How can a small helical protein cover a patch of greasy side chains while also accommodating the charges and backbone groups around it? That was the problem posed by this site on a DUF2750 domain-containing protein from the Rhizobium/Agrobacterium group, where isoleucines and aromatic rings lie close to arginines and lysines.

Target sequence: MKEESVSKIKQILPATENWYRVLGSKDAPQFERVIFWAIVNDGEGDVVVGVPRENIGVIGAVSEWLSDVAGYIEIEPSQVSWLAEHPEELEQYNLVWGEG

Starting minibinder, 90 residues: SREHEALLRELLEQAAETVRQVVRNDGLLSENLSEEEFEEIVERLRSSIPEPPMDEPLRMLEEGWGAPDVIFMAMIIIYELVVEAVEAKQ

Here is the predicted structure of the unmutated complex.
């Protein structure tokens, strides 16, 4: 039963320097730089997830990659602080917040 | 088994290639870790098979996990050692 307790990774790719995983809430977004992309099967189909440095860990982290993530955006590192202070500007991106 | 160890060596090379690209594309990592130092990390891991830390991806192979899952575990191990080496220079 070992495979059924962990999402199956199908492919892994290095990420570009300017992709960020967006977490937190609409009013207090958090940004984590993505270092790998993974294609995983979550039991319903294949999804693409970003793996940030903050989530480097053991296999169990795959489920954490899929929860509480609003989405992924490509921005310059210099924009991160500004977007954190102006979260309304995130509406221009395709983000889905958990209470949305 | 010896077959799983041989396969793991091949998967480690694939994992190393992916992490190598990540390091090259990350200015902080690439400025603080030479290509030679990166390859030394990989060689240390290769030589450690079947011992820790490579015992975990080997166990995954023995338990029937797919090659991409094993590659990913190896990539995490390499990346953590890369970060540790860079931080040791700071």
């Amino acid at each position: 039963m070992k495979e059924e307790s962990v999402s199956k990774i199908k492919q892994i790719l290095p990420a570009t320097e300017n992709w960020y995983r967006v977490l937190g809430s609409k009013d207090a977004p958090q940004f984590e730089r993505v270092i790998f992309w993974a294609i995983v099967n979550d039991g319903e189909g294949d999804v693409v997830v970003g793996v940030p440095r903050e989530n480097i860990g053991v296999i169990g982290a795959v489920s954490e990659w899929l929860s509480d993530v609003a989405g992924y955006i490509e921005i310059e590192p210099s924009q991160v602080s500004w977007l954190a202070e102006h979260p309304e500007e995130l509406e221009q991106y395709n983000l889905v917040w958990g209470e949305g | 088994s010896r077959e799983h160890e041989a396969l793991l060596r091949e998967l480690l090379e694939q994992a190393a290639e992916t992490v190598r690209q990540v390091v090259r594309n990350d200015g902080l990592l690439s400025e603080n870790l030479s290509e030679e130092e990166f390859e030394e990390i990989v060689e240390r891991l290769r030589s450690s098979i079947p011992e820790p830390p490579m015992d975990e991806p080997l166990r995954m192979l023995e338990e029937g996990w797919g090659a991409p899952d094993v590659i990913f575990m190896a990539m995490i191990i390499i990346y953590e050692l890369v970060v540790e080496a860079v931080e040791a220079k700071q």

All structures and outcomes here were computed, and none was measured at the bench. Each mutant carried one substitution and was compared with the incumbent, the best design up to that point.

Leu29Thr changed a binder residue in helix 2 that had no consistent contact with the target. Predicted binding was unchanged. Threonine made no lasting contact either, suggesting that the position lay outside the working interface.

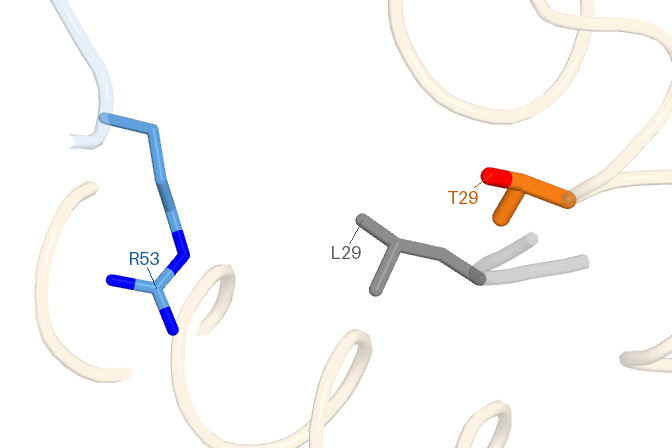
Leu29Thr is shown with the old side chain in gray, the new one in orange and target Arg53 in blue. In every panel, a dashed line is a polar contact in that particular model; the text follows the consensus of the predictions, so the two can differ.

Val22Leu enlarged a helix 1 side chain that rested on target Pro14 and Phe36. The substitution was predicted to weaken binding, and the mutant could not be placed reliably on the target. Leucine reaches farther than valine and may have overfilled a snug space.

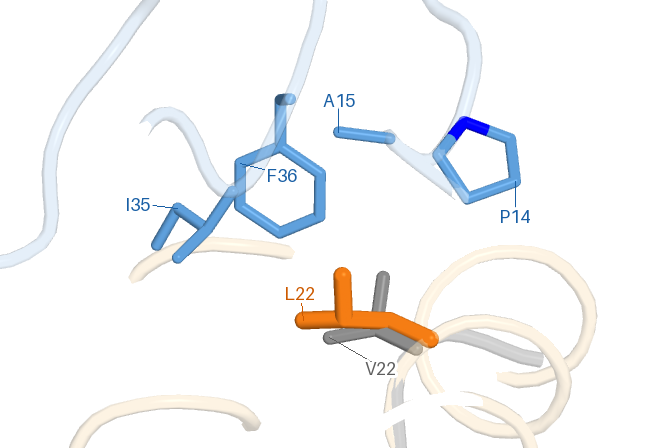
Val22Leu is shown with target Pro14, Ala15, Ile35 and Phe36.

Ile71Val trimmed a helix 5 residue that only grazed target Ile12. The predicted effect was neutral. Valine kept no steady contact, so that marginal touch had probably contributed little.

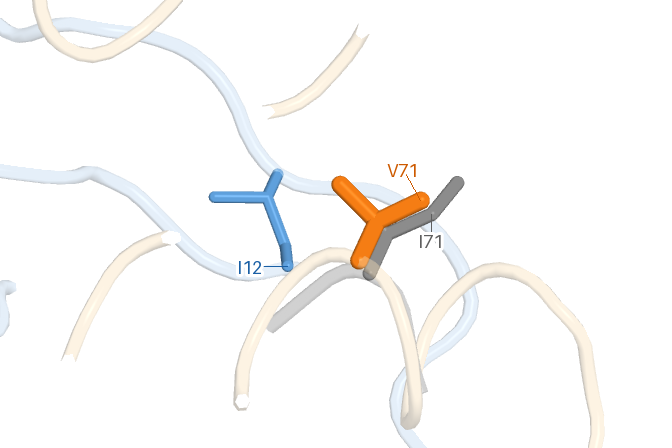
Ile71Val is shown with target Ile12.

Gln21Lys introduced a positive charge where helix 1 lay against target Pro14. No change in affinity was expected. Lysine still met Pro14, plausibly because its methylene groups could stand in for those of glutamine. Elsewhere, binder Glu80 lost its contact with target Ile56 at no evident cost.

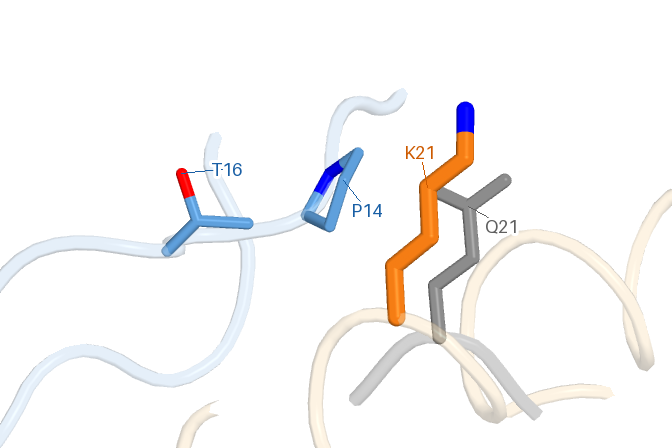
Gln21Lys is shown with target Pro14 and Thr16.

In helix 5, Pro68Gly removed a ring that sat against target Ile9 and Lys10. The mutant matched the incumbent in silico. Glycine merely brushed target Ile9 and Ile12, which suggested that the ring's packing was dispensable.

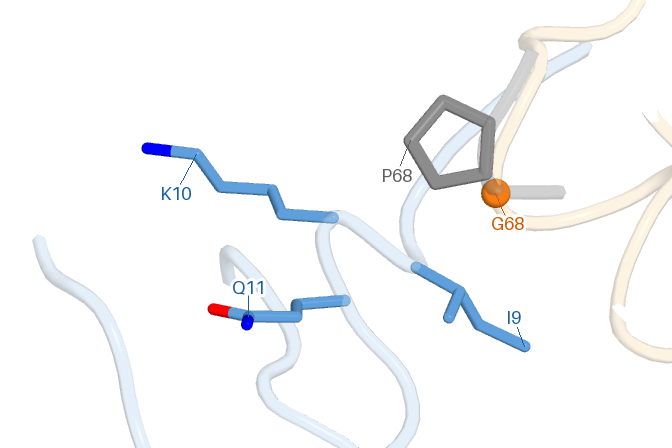
Pro68Gly is shown with target Ile9, Lys10 and Gln11.

Tyr79Ser replaced a helix 5 aromatic residue that lay against target Ile35 and Arg53 and hydrogen-bonded to the arginine. Predicted binding was reduced, and no dependable binding mode emerged. Serine retains a hydroxyl, but it presumably could neither reach as far nor cover the same surface.

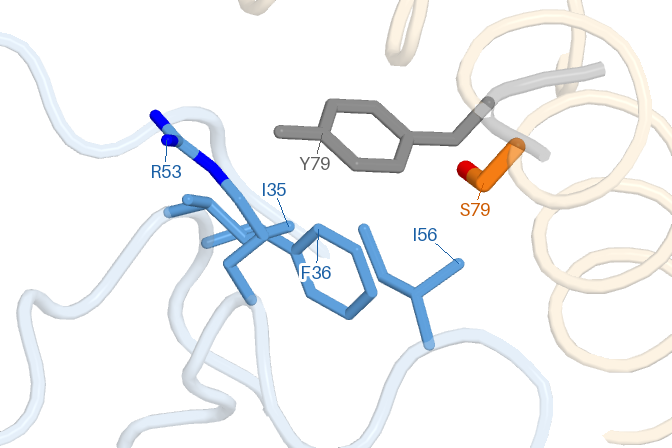
Tyr79Ser is shown with target Ile35, Phe36, Arg53 and Ile56.

Asp69Leu exchanged an acid for a hydrocarbon where helix 5 touched target Ile9. This was expected to reduce affinity. The modelled complex became uncertain, leaving no contacts to explain the loss. Aspartate may have stabilized the early part of the helix or suited a partly wet edge, despite its nonpolar neighbor.

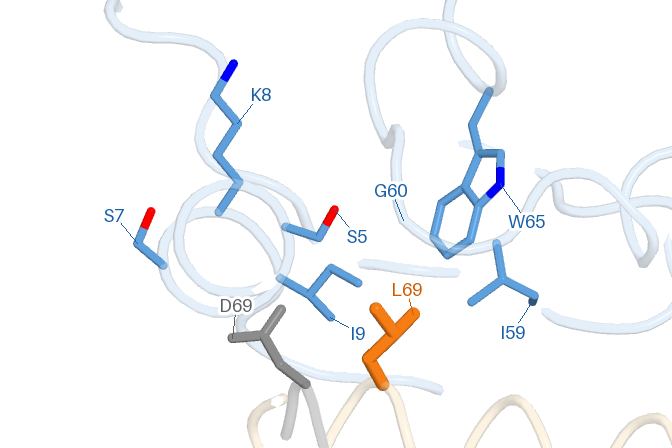
Asp69Leu is shown with target residues including Lys8, Ile9, Ile59 and Trp65.

Met75Ala shortened a helix 5 side chain that reached target Ile12 and Phe36. The mutant outperformed the incumbent in silico and took its place. Alanine kept only the Phe36 contact. Methionine may have crowded the interface, whereas alanine is compact, favors helices and has no flexible chain to immobilize.

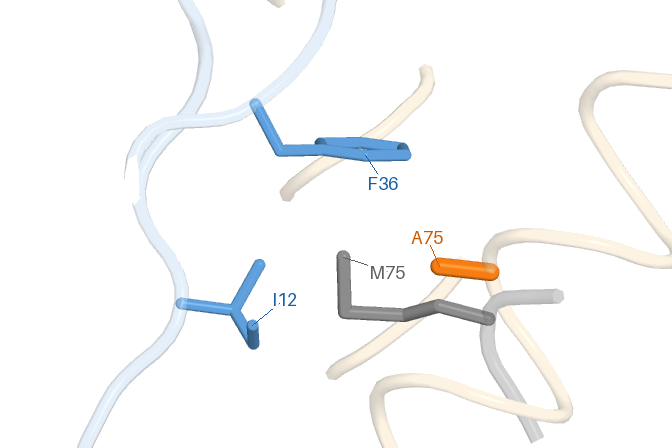
Met75Ala is shown with target Ile12 and Phe36.

On that background, Asn25Ser altered a helix 1 residue touching target Thr16. Predicted binding improved, and the substitution was carried forward. Serine also touched Thr16, while a salt bridge between binder Glu87 and target Arg53 disappeared. The contacts did not explain the gain, though a smaller polar group may have fitted more easily.

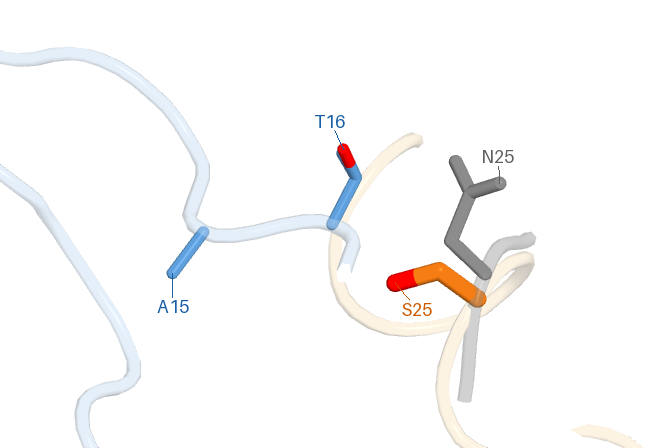
Asn25Ser is shown with target Ala15 and Thr16.

Trp65Phe put a smaller ring on a binder loop, where tryptophan touched target Lys2 in the incumbent's model. The predicted effect was negative. Phenylalanine met target Val6 instead, and the loss of the indole's breadth or its polar NH group may have mattered.

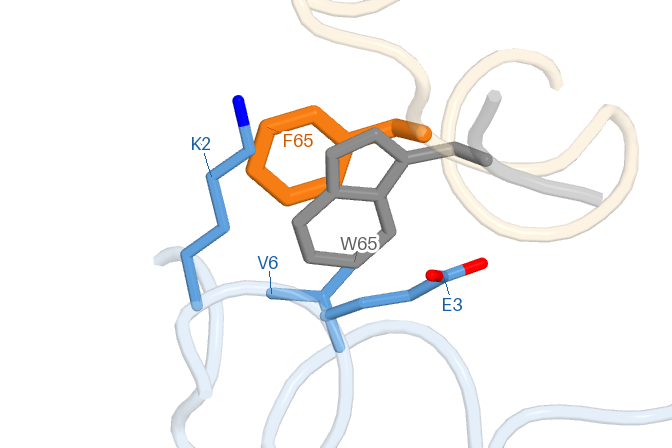
Binder Trp65Phe is shown with target Lys2, Glu3 and Val6.

Met73Gln placed an amide where helix 5 leaned on target Ile59. Predicted binding stayed about level, so methionine was retained. Glutamine only skimmed Ile59, implying that close packing from this position was not essential.

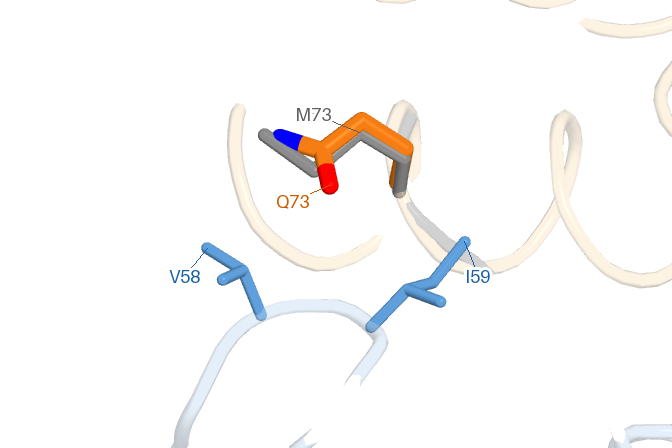
Met73Gln is shown with target Val58 and Ile59.

Val19Glu brought a negative charge to a helix 1 position facing target Phe36. It was predicted to weaken binding severely, and no credible arrangement of the two chains was found. The likely cause was the cost of stripping water from a carboxylate to press it against a nonpolar ring.

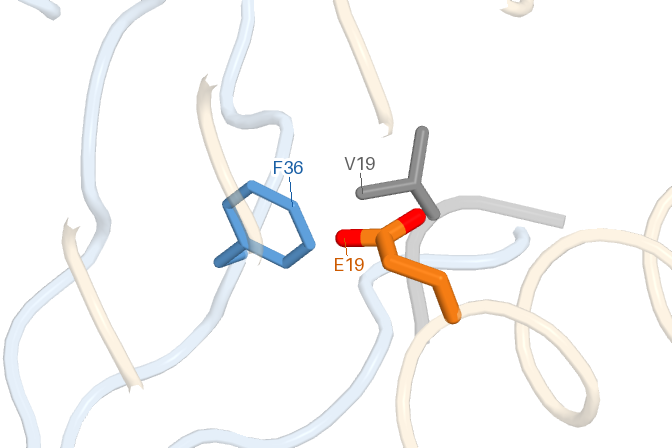
Val19Glu is shown with target Phe36.

Glu80Arg reversed the charge of a helix 5 residue in light contact with target Ile56 and Gly57. The mutant performed like the incumbent in silico and was set aside. Arginine made the same faint contacts, so either charge could probably remain in water.

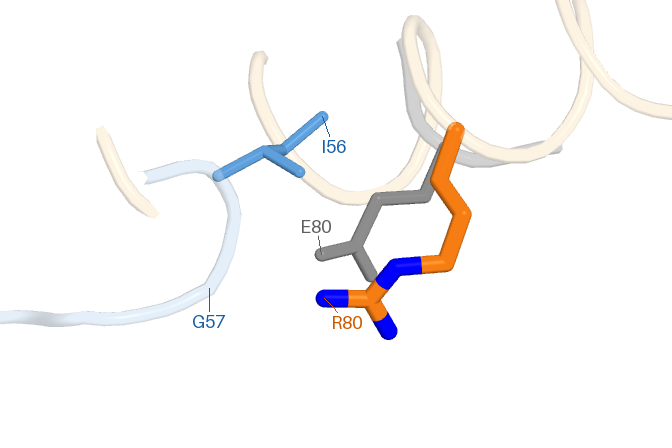
Glu80Arg is shown with target Ile56 and Gly57.

Gln21Tyr put an aromatic ring at the helix 1 position beside target Pro14. The mutant underperformed in silico. Tyrosine still lay on Pro14, so the contacts offered no clear cause. Since lysine had been tolerated, the position may have preferred a flexible polar chain to a bulky ring.

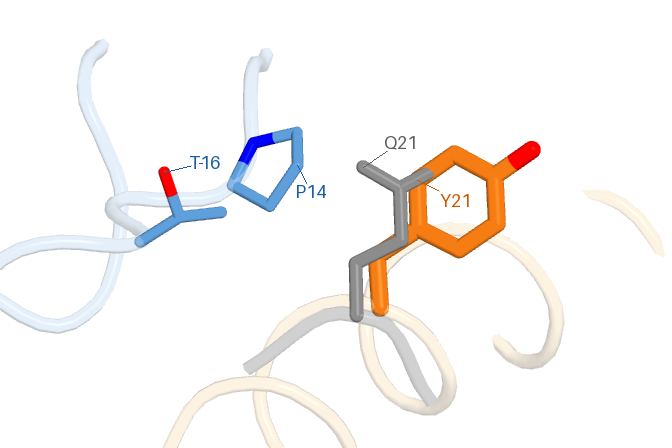
Gln21Tyr is shown with target Pro14 and Thr16.

Ile76Ser swapped a branched hydrocarbon in helix 5, packed against target Ile56, for a small polar side chain. This was expected to enhance affinity greatly, and the mutant became the incumbent. Serine kept the Ile56 contact and formed a hydrogen bond to the backbone of target Gly57. Binder Phe72 and Met73 now also reached Gly57, and binder Val83 met target Arg53. The smaller residue probably let the helix settle closer while giving a polar backbone group a partner.

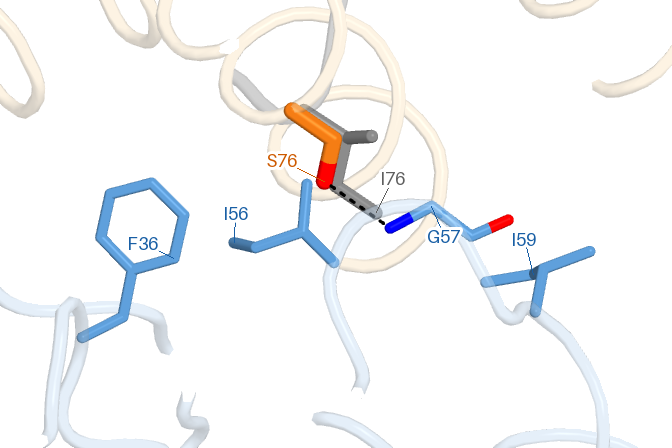
Ile76Ser is shown with target Phe36, Ile56, Gly57 and Ile59.

Gln21Lys was tried again in this new setting, with glutamine still resting on target Pro14. Predicted binding was unchanged, and glutamine stayed. Lysine preserved the contact as before, and its charge apparently added nothing.

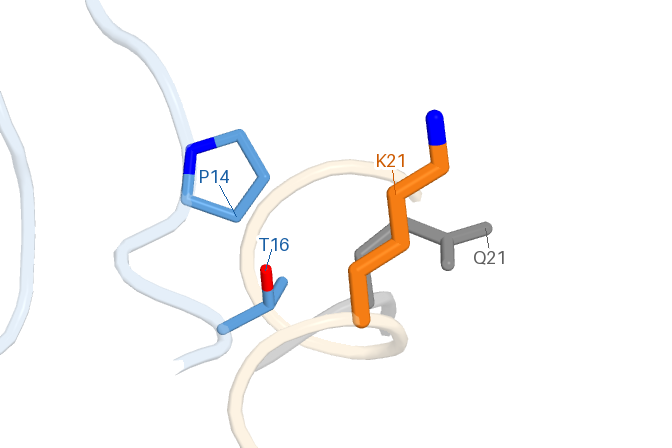
Gln21Lys is shown again with target Pro14 and Thr16.

Trp65Tyr changed the binder's loop tryptophan, which now lay against target Val6 and Ile59. The predicted effect was negligible, and the incumbent stood. Tyrosine made only glancing contact with target Met1 and Ile59. A ring bearing a polar group might explain why it was tolerated when phenylalanine was not, although the two were tested on different backgrounds.

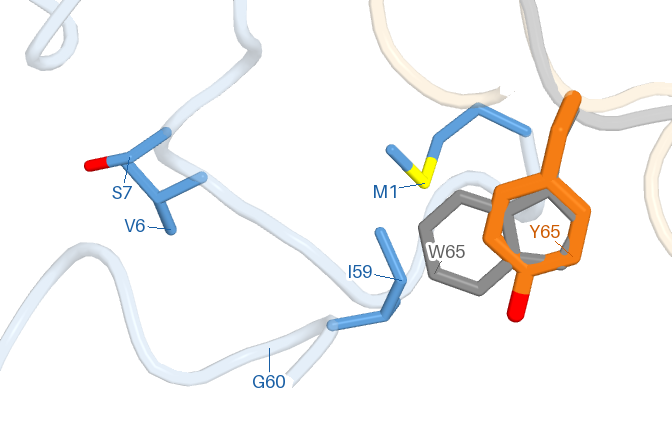
Binder Trp65Tyr is shown with target Met1, Val6, Ser7, Ile59 and Gly60.

Tyr79Pro replaced the helix 5 ring that covered target Ile35 and Arg53. Predicted binding was sharply reduced, and the binder had no well-defined position on the target. Like serine, proline removed the aromatic surface. It also lacks a backbone NH and probably distorted the helix.

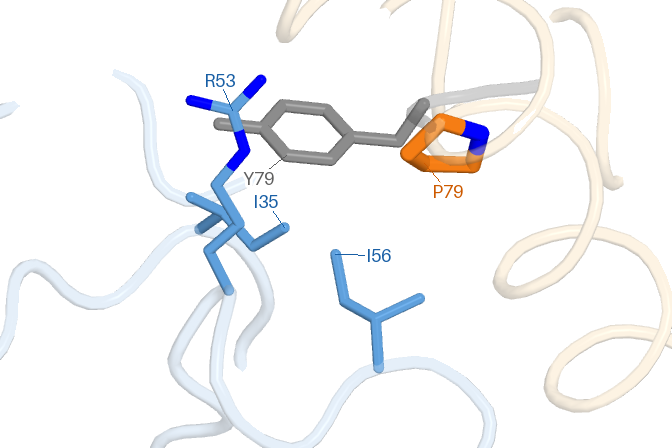
Tyr79Pro is shown with target Ile35, Arg53 and Ile56.

The best design overall was Asn25Ser/Met75Ala/Ile76Ser, which far outperformed the start in silico and had a confidently modelled interface.

Final sequence: SREHEALLRELLEQAAETVRQVVRSDGLLSENLSEEEFEEIVERLRSSIPEPPMDEPLRMLEEGWGAPDVIFMAASIIYELVVEAVEAKQ

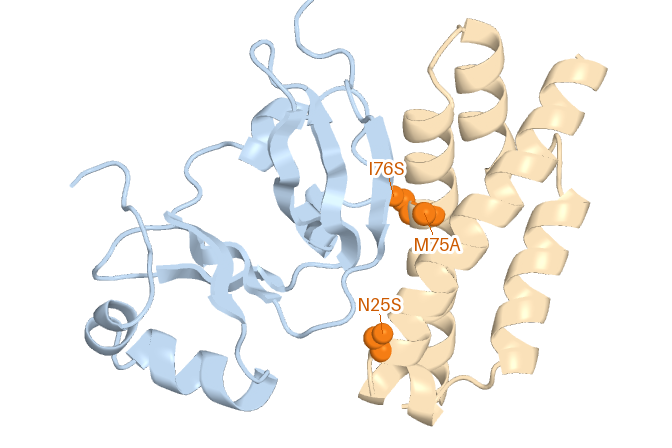
The final complex is shown with the target in pale blue, the binder in pale orange and the Asn25Ser/Met75Ala/Ile76Ser side chains as orange spheres.

The predictions favored a binder that met this target with two closely fitted helices. On helix 1, they favored compact nonpolar residues, with Val19 and Val22 on target Phe36 and Val22 also on Pro14. A flexible polar chain suited binder position 21, and serine suited position 25. On helix 5, they favored Tyr79 over target Ile35 and Arg53, Asp69 beside target Ile9, and small residues in between: alanine at 75 against target Phe36, and serine at 76 bonding to the backbone of target Gly57. Binder Phe72 lay in a broad hydrophobic patch, and binder Asp26, Glu80 and Glu87 paired with target arginines, but of these only Glu80 was varied, with no predicted effect at that stage.

Binder positions 29, 68, 71 and 73 tolerated the substitutions tried. The choices to avoid, by these predictions, were a negative charge at 19, extra bulk at 22, tyrosine at 21, phenylalanine at 65, leucine at 69, the original large side chains at 75 and 76, and loss of the aromatic ring at 79, especially to proline.